# Fitting a nanobody to an NTF2 family protein

How do you cover a greasy patch surrounded by negative charges? Burying hydrocarbon is favorable, but stripping water from a carboxylate is costly unless a partner replaces it. Our target, a nuclear transport factor 2 (NTF2) family protein from Micrococcales, poses this problem with a site that mixes valine, isoleucine and leucine with aspartate and glutamate. All structures and binding effects here are computed predictions, not measurements.

Target sequence: MTTAQRAVPGGTFAGQYHCCMDRAARIARFIDRQYVSDEGDVRQNVESLFAADLVYHTGEQTLSREDLVVIGTTVRATPQRSRYIEARDFEQQGDVVRWRLSAHLPATDSEDEDLHQESVVTALFGPDEKVIRVWSTPAA

Starting nanobody: QVQLQESGGGLVQAGGSLRLSCAASGSNIGNLRVTWYRQAPGKQREWVATMGPGDPTRYASSVEGRFTLSRDNAKNTVYLQMNSLKPEDTAVYYCNLKLALFKYWGQGTQVTVSS

Computed backbone of the complex, before any changes:
């Protein structure tokens, strides 16, 4: 009798899913959990994907991993239904993943305009399967 | 949660001095751009001074030579020393921190300079 159908239970991954835990999928999951669905702890999400020695270039600033925790906390304080955040057009070549990010977030102060971002983002993975560098540049 | 709290405002005679403080929590200000603005009644918010990483501190021409911006990273606090105050310096003074695209504001502290 075959055990090839095993897997165990009904449509389970072990025998039937094509698991695509690739680097692009990890980034897409992080963006969704951190900024869209508000799932998981802000710090744990960041530390799960980004290395402690992360350098994140935005053109005007160089951000650390700790700065990403602060940004995540700030986004979580805005109403979920007023946000628009979309990551798309992922391309992966080895240790490098590139994608487009569209974001609109409500202003946090009456003297400020809403935040709009259209950017191309590139991430470099290091030897521990964590992101060690990011470059974000404006698009359009 | 980043919070900024200004303090040190008050009533002072022309020619006097005040030191404003902006204490931050929830973010380390040592590597960040910090800006003071002020707003007098009926006027638009006016830039006063900016301290940023890698750049010289800059001042509005109306306050240059009289105001000095400094920071104490151990206390996570920025200071605006205001000397030779004039009645036209009367305003609510706001501290602002910029991280990436996000701006964080304090509640403001009132400075009133009487003649």
């Amino acid at each position: 009798m075959t055990t090839a159908q095993r897997a165990v239970p009904g449509g389970t991954f072990a025998g039937q899913y094509h698991c695509c835990m690739d680097r692009a999928a990890r980034i897409a999951r992080f963006i969704d959990r951190q900024y869209v669905s508000d799932e998981g702890d802000v710090r744990q999400n960041v530390e799960s994907l980004f290395a402690a020695d992360l350098v994140y270039h935005t053109g005007e600033q160089t951000l650390s991993r700790e700065d990403l925790v602060v940004i995540g906390t700030t986004v979580r304080a805005t109403p979920q239904r007023s946000r628009y955040i979309e990551a798309r057009d992922f391309e992966q070549q080895g240790d490098v993943v590139r994608w487009r990010l569209s974001a609109h977030l409500p202003a946090t102060d009456s003297e400020d305009e809403d935040l709009h971002q259209e950017s191309v983002v590139t991430a470099l993975f290091g030897p521990d399967e964590k992101v060690i560098r990011v470059w974000s540049t404006p698009a359009a | 949660q980043v919070q900024l709290q200004e303090s040190g405002g008050g009533l002072v005679q022309a020619g006097g001095s005040l030191r404003l403080s902006c204490a931050a929590s929830g973010s380390n200000i040592g590597n960040l751009r910090v800006t003071w603005y002020r707003q007098a009644p009926g006027k638009q918010r006016e830039w006063v001074a900016t301290m940023g990483p890698g750049d010289p501190t800059r001042y509005a021409s109306s306050v240059e030579g009289r105001f000095t911006l400094s920071r104490d990273n151990a206390k996570n606090t920025v200071y605006l020393q205001m000397n030779s105050l004039k009645p036209e310096d009367t305003a609510v003074y706001y501290c602002n921190l910029k991280l990436a695209l996000f701006k964080y504001w304090g509640q403001g502290t009132q400075v009133t300079v009487s003649s």

Numbering runs sequentially along each chain rather than following an antibody scheme.

The nanobody starts out engaging mainly through its third binding loop, CDR3. Its Leu99, Phe102 and Tyr104 lie against a target helix carrying Asp67, Val70, Ile71, Thr74 and Val75. Each design mutates the best one so far, which we call the parent sequence.

## Design 1

If p.Leu99His/p.Leu101Asn/p.Tyr104Asn is made, the nanobody is predicted to bind far worse than the starting sequence. Originally, its Leu99 rests on target Asp67, Val70 and Ile71, Leu101 meets target Gln117, and Tyr104 hydrogen-bonds to target Thr74. The variant has no reliable placement. Losing so much nonpolar surface is a plausible cause, though no single mutation can be blamed.

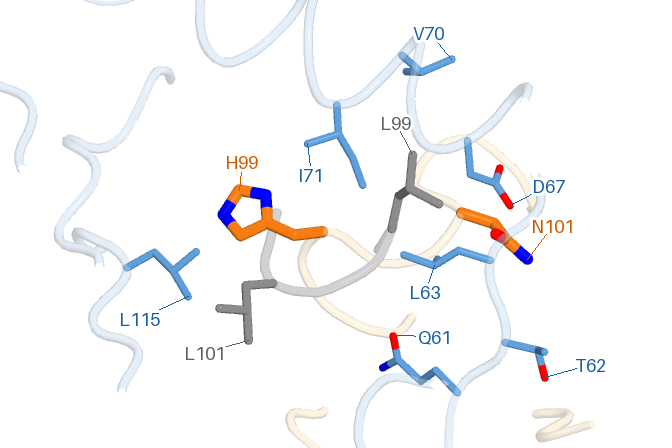
Binder p.Leu99His/p.Leu101Asn near target Asp67, Val70, Ile71 and Leu115, with old side chains gray, new ones orange and target residues blue. In every panel, a dashed line is a polar contact in that particular model; the text follows the consensus of the predictions, so the two can differ.

## Design 2

Once p.Lys98Arg/p.Leu99Ile/p.Tyr104Leu is made, the modelled grip is looser than the parent sequence's. Binder position 98 exchanges a salt bridge with target Glu60 for a backbone hydrogen bond to Gln61. Binder Ile99 loses target Ile71, and Leu104, lacking a hydroxyl, only grazes target Val70 and Thr74. A new hydrogen bond from binder Ser27 to target Asp67 apparently cannot compensate.

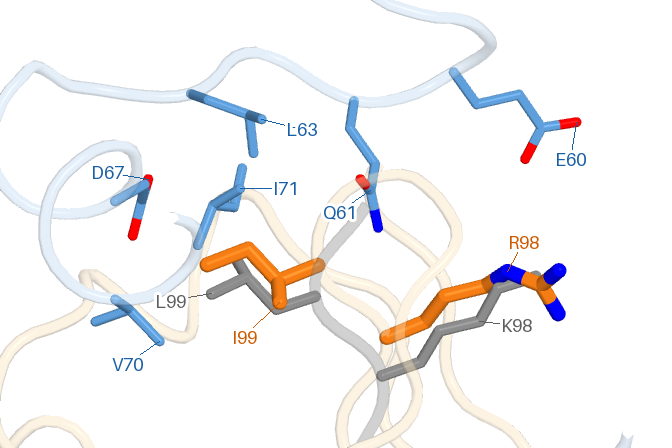
Binder p.Lys98Arg/p.Leu99Ile beside target Glu60, Gln61, Asp67 and Ile71.

## Design 3

As long as p.Gly52Ser/p.Leu101Ile/p.Lys103His is included, the nanobody is expected to outbind the parent sequence. Binder position 52 has no stable contact either way, and Ile101 meets target Gln117 as leucine did. Binder His103 gives up lysine's contact with target Asp112 and just brushes Thr108. These contacts do not explain the gain. All three mutations carry forward.

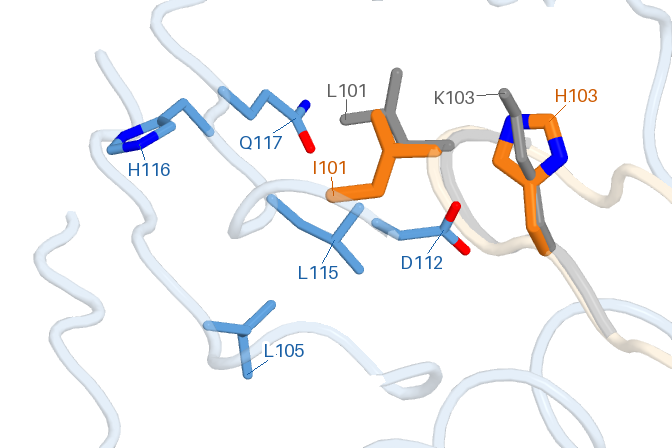
Binder p.Leu101Ile/p.Lys103His near target Asp112, Leu115 and Gln117.

## Design 4

The p.Gly26Met/p.Leu32Gln/p.Leu99Gln variant is predicted to bind far less strongly, and its position on the target is uncertain. In the parent sequence, Gly26 and Leu32 hardly reach the target, whereas Leu99 nestles among target Leu63, Asp67, Val70 and Ile71. A polar amide in that mostly oily spot is the likeliest culprit.

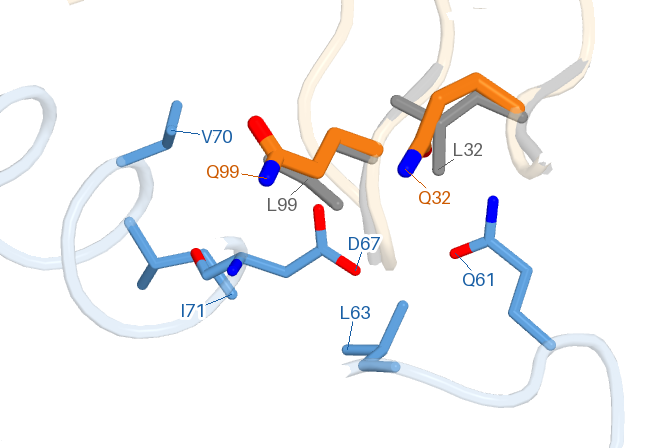
Binder p.Leu32Gln/p.Leu99Gln, overlaid on the parent pose, near target Gln61, Leu63 and Ile71.

## Design 5

If p.Gly26Arg/p.Leu32Ser/p.Tyr104Phe is made, computed binding is worse. Binder positions 26 and 32 remain marginal. Binder Phe104 still leans on target Thr74 but loses tyrosine's hydrogen bond, which suggests that the hydroxyl matters, although the accompanying mutations may contribute.

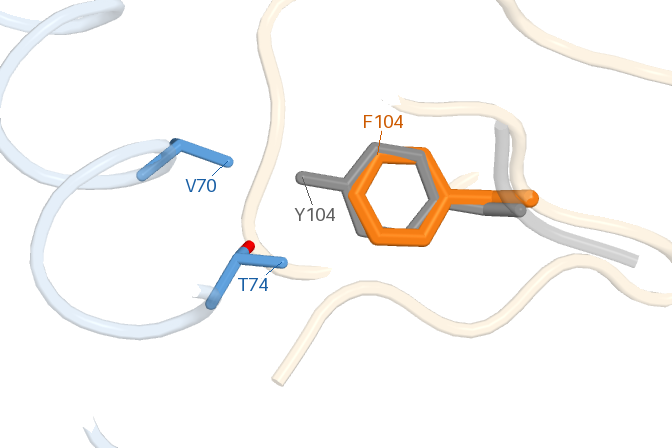
Binder p.Tyr104Phe beside target Val70 and Thr74.

## Design 6

Once p.Gly26Tyr/p.Leu32Phe/p.Leu99Glu is made, the nanobody is expected to grip far more loosely than the parent sequence. No dependable pose emerges. Glutamate in place of binder Leu99 would put a negative charge among the target's nonpolar side chains and beside its Asp67, probably an unfavorable setting. The new aromatic rings could also interfere.

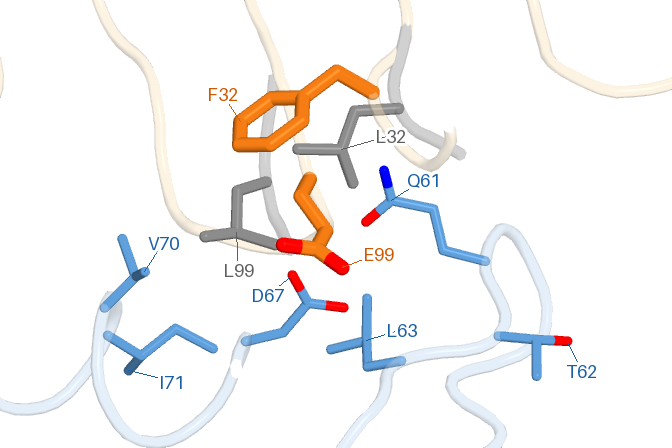
Binder p.Leu32Phe/p.Leu99Glu, overlaid on the parent pose, near target Leu63, Asp67 and Ile71.

## Design 7

With p.Lys98Val/p.Leu99Ile/p.Tyr104Leu included, the nanobody is predicted to underperform the parent sequence badly. It docks differently: binder Val98 meets target Leu115, Ile99 moves to target Gln61 and Leu63, and Leu104 covers target Val70 and Ile71. These positions lose their polar links to target Glu60, Gln61 and Thr74. Such links are more selective than greasy contacts and may have helped orient the loop.

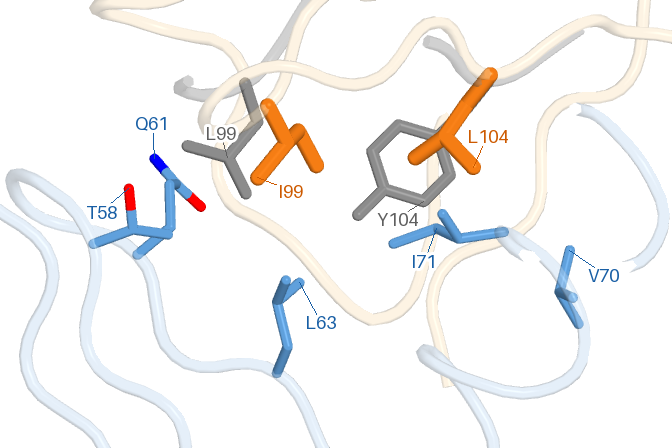
Binder p.Leu99Ile/p.Tyr104Leu near target Gln61, Leu63, Val70 and Ile71, with the old binder overlaid on the new pose.

## Design 8

The p.Gly26Leu/p.Leu32Arg/p.Arg33Ser variant is predicted to bind about as strongly as the parent sequence, which stays in place. From previously marginal positions, binder Leu26 settles on target Val70 and Arg32 forms a salt bridge with target Asp67. However, binder Arg33's salt bridge to target Glu60 disappears, so gains and losses may cancel.

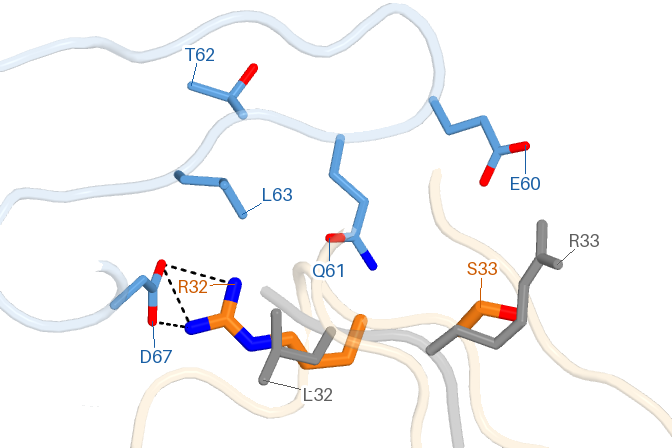
Binder p.Leu32Arg/p.Arg33Ser near target Glu60, Gln61 and Asp67.

## Design 9

If p.Gly26Asn/p.Ile101Val/p.Tyr104Trp is made, modelled binding is far worse. Binder Asn26 stays peripheral, and the shorter Val101 shifts from target Gln117 to Leu115. Binder Trp104 retains contact with target Thr74 but not the hydrogen bond. That echoes design 5, though the contacts do not fully account for so large a drop.

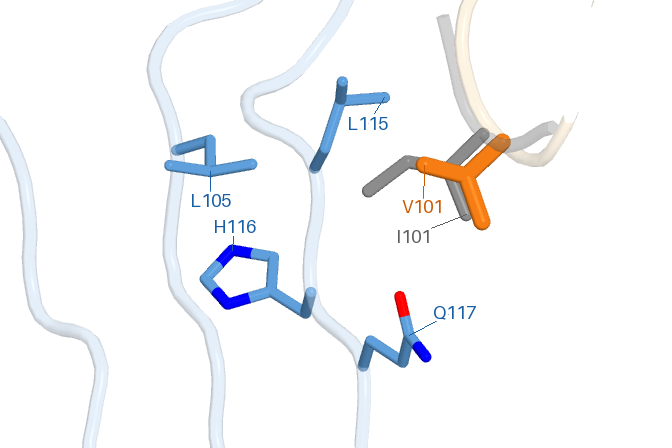
Binder p.Ile101Val near target Leu105, Leu115 and Gln117.

## Design 10

Once p.Leu32His/p.Leu99Ile/p.Ile101Glu is made, the predicted grip is tighter than the parent sequence's. Binder His32 hydrogen-bonds to target Asp67, which leucine's side chain cannot do. Binder Ile99 keeps a narrower nonpolar footing on target Ile71, while Glu101 moves from target Gln117 to Leu115, perhaps using its methylene groups.

Elsewhere, binder Arg45 gains contact with target Glu111, and Lys98 loses its bonds to target Glu60 and Gln61. The new contacts may outweigh those losses, but no mutation is tested alone. All three join the parent sequence.

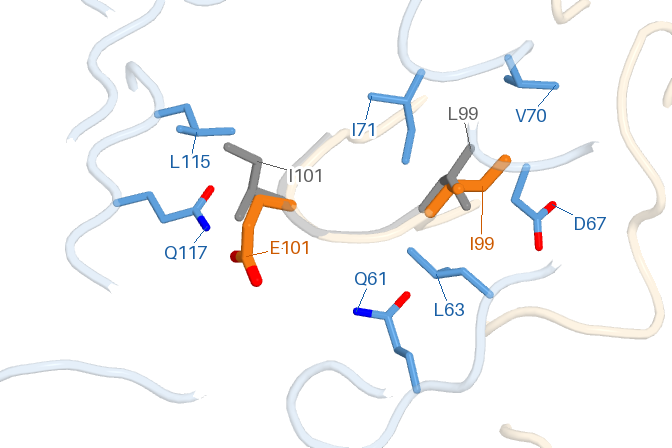
Binder p.Leu99Ile/p.Ile101Glu near target Ile71, Leu115 and Gln117.

## Design 11

As long as p.Asn31Lys/p.Glu101Pro/p.His103Tyr is included, the nanobody is expected to fall far behind the parent sequence. It cannot be placed with confidence. Of the replaced binder residues, only Glu101 has a firm contact, with target Leu115. Proline there restricts the backbone and might distort the loop next to binder Phe102.

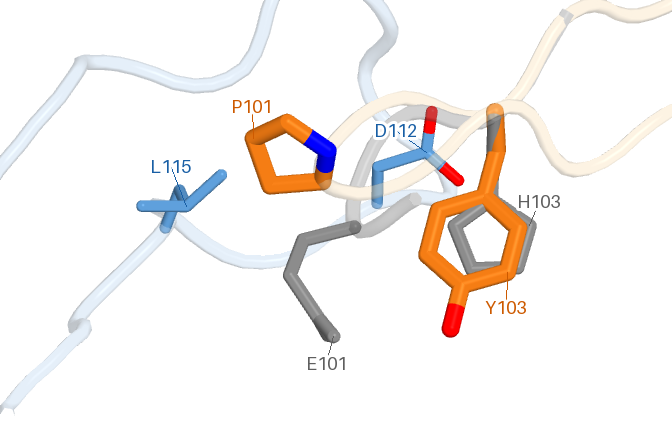
Binder p.Glu101Pro/p.His103Tyr, overlaid on the parent pose, near target Asp112 and Leu115.

## Design 12

The p.Lys98Arg/p.Ile99Lys/p.Ala100Ser variant is computed to bind far less strongly, with no convincing pose. In the parent sequence, Lys98 skims target Gln61, Ala100 bonds to it through the backbone, and Ile99 touches target Ile71. As in design 6, a charge at binder position 99 probably suits that nonpolar surface poorly, even with the sign reversed.

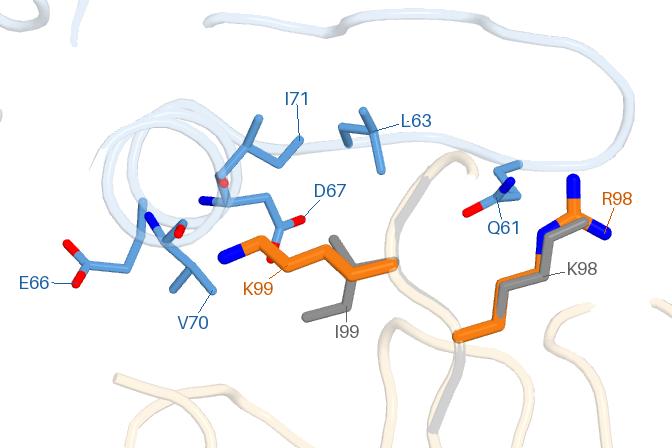
Binder p.Lys98Arg/p.Ile99Lys, overlaid on the parent pose, near target Gln61, Asp67 and Ile71.

## Design 13

If p.Ser27Leu/p.Ile99Thr/p.Tyr104Glu is made, predicted binding is far worse, and the pose is unresolved. Binder Ser27 makes only glancing contact beforehand. The likelier trouble is that binder Thr99 offers target Ile71 a smaller, more polar partner, while Glu104 removes the ring that lay against target Thr74.

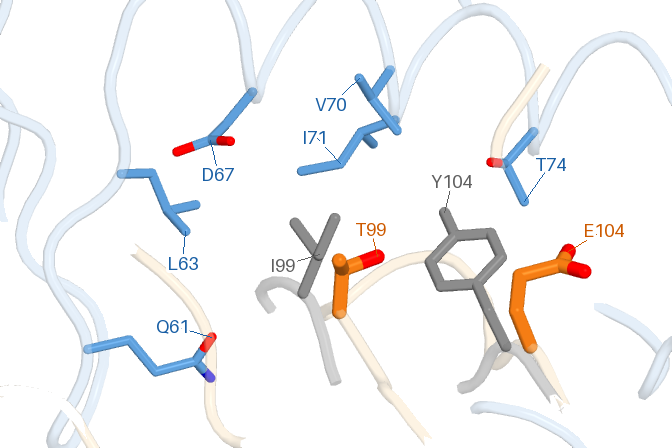
Binder p.Ile99Thr/p.Tyr104Glu, overlaid on the parent pose, near target Val70, Ile71 and Thr74.

## Design 14

Once p.Pro56Thr/p.Arg58Ser/p.Ala100Gly is made, the nanobody is expected to grip more tightly than the parent sequence. Binder positions 56 and 58 have no lasting target contact before or after, and Gly100 keeps the backbone hydrogen bond to target Gln61. Binder Ser27 now rests on target Val70, and Pro53 on target Glu60. Altered backbone flexibility may let the loops settle closer. All three mutations are kept.

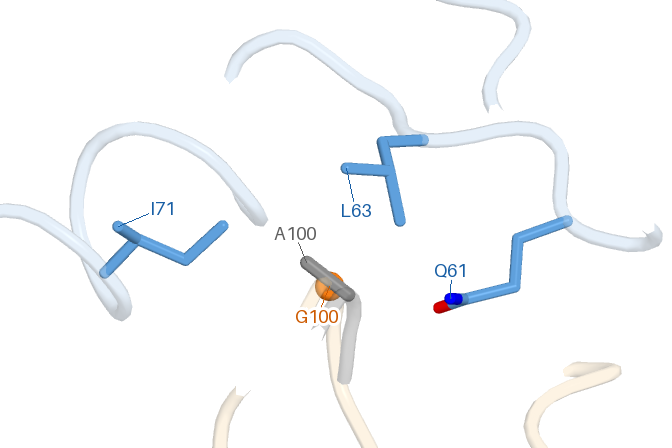
Binder p.Ala100Gly near target Gln61, Leu63 and Ile71.

## Design 15

With p.His32Tyr/p.Lys98Gln/p.Gly100His included, the nanobody is predicted to underperform the parent sequence by a wide margin. Yet binder Tyr32 preserves the hydrogen bond to target Asp67, Gln98 gains a backbone bond to target Gln61, and His100 adds a hydrogen bond to target Thr58. Meanwhile, binder Ser27, Ile99 and Trp105 lose their packing against target Val70, Asp67 and Glu111, respectively. Bulkier side chains may buy local bonds at the expense of overall fit.

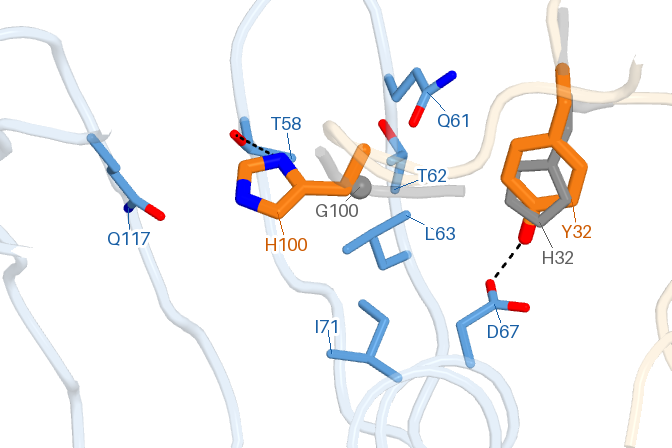
Binder p.His32Tyr/p.Gly100His near target Thr58, Gln61 and Asp67.

## What this target wants

Design 14 is the overall best, with a confidently modelled interface and far better predicted binding than the start. Combining designs 3, 10 and 14, it carries p.Leu32His/p.Gly52Ser/p.Pro56Thr/p.Arg58Ser/p.Leu99Ile/p.Ala100Gly/p.Leu101Glu/p.Lys103His.

Final sequence: QVQLQESGGGLVQAGGSLRLSCAASGSNIGNHRVTWYRQAPGKQREWVATMSPGDTTSYASSVEGRFTLSRDNAKNTVYLQMNSLKPEDTAVYYCNLKIGEFHYWGQGTQVTVSS

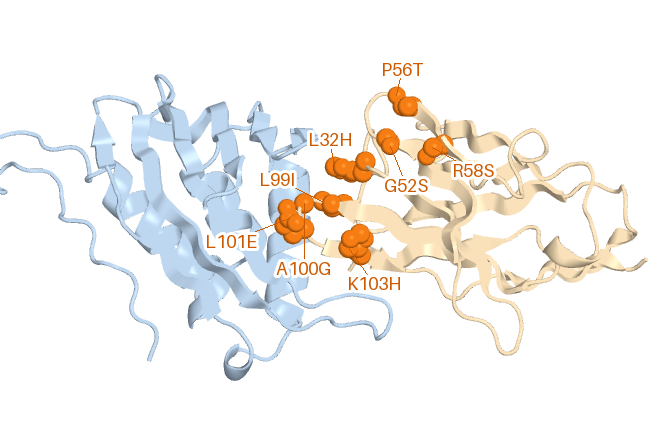
The final complex, with the target pale blue, the binder pale orange and side chains that differ from the start as orange spheres.

Because mutations always come in groups, lessons about single positions are inferences. The predictions favor a CDR3 that covers the target helix: leucine or isoleucine at binder position 99, and tyrosine at 104, offering target Thr74 both a ring and a hydroxyl. Binder Phe102 spans the helix and target Leu115, and Trp105 engages the acidic loop around target Asp112, though neither is ever varied.

Around that core, the predictions favor a small residue at binder position 100, backbone-bonded to target Gln61. They also favor polar partners for the acids, pairing binder His32 with target Asp67 and binder Arg33 with target Glu60. Binder position 101 accommodates leucine, isoleucine or glutamate.

The binder changes to avoid are polar or charged side chains at 99, replacement of Tyr104, and probably bulk at 100 or proline at 101. Lys98 is also worth keeping: although it ends up with little target contact, every design that replaces it is predicted to bind worse.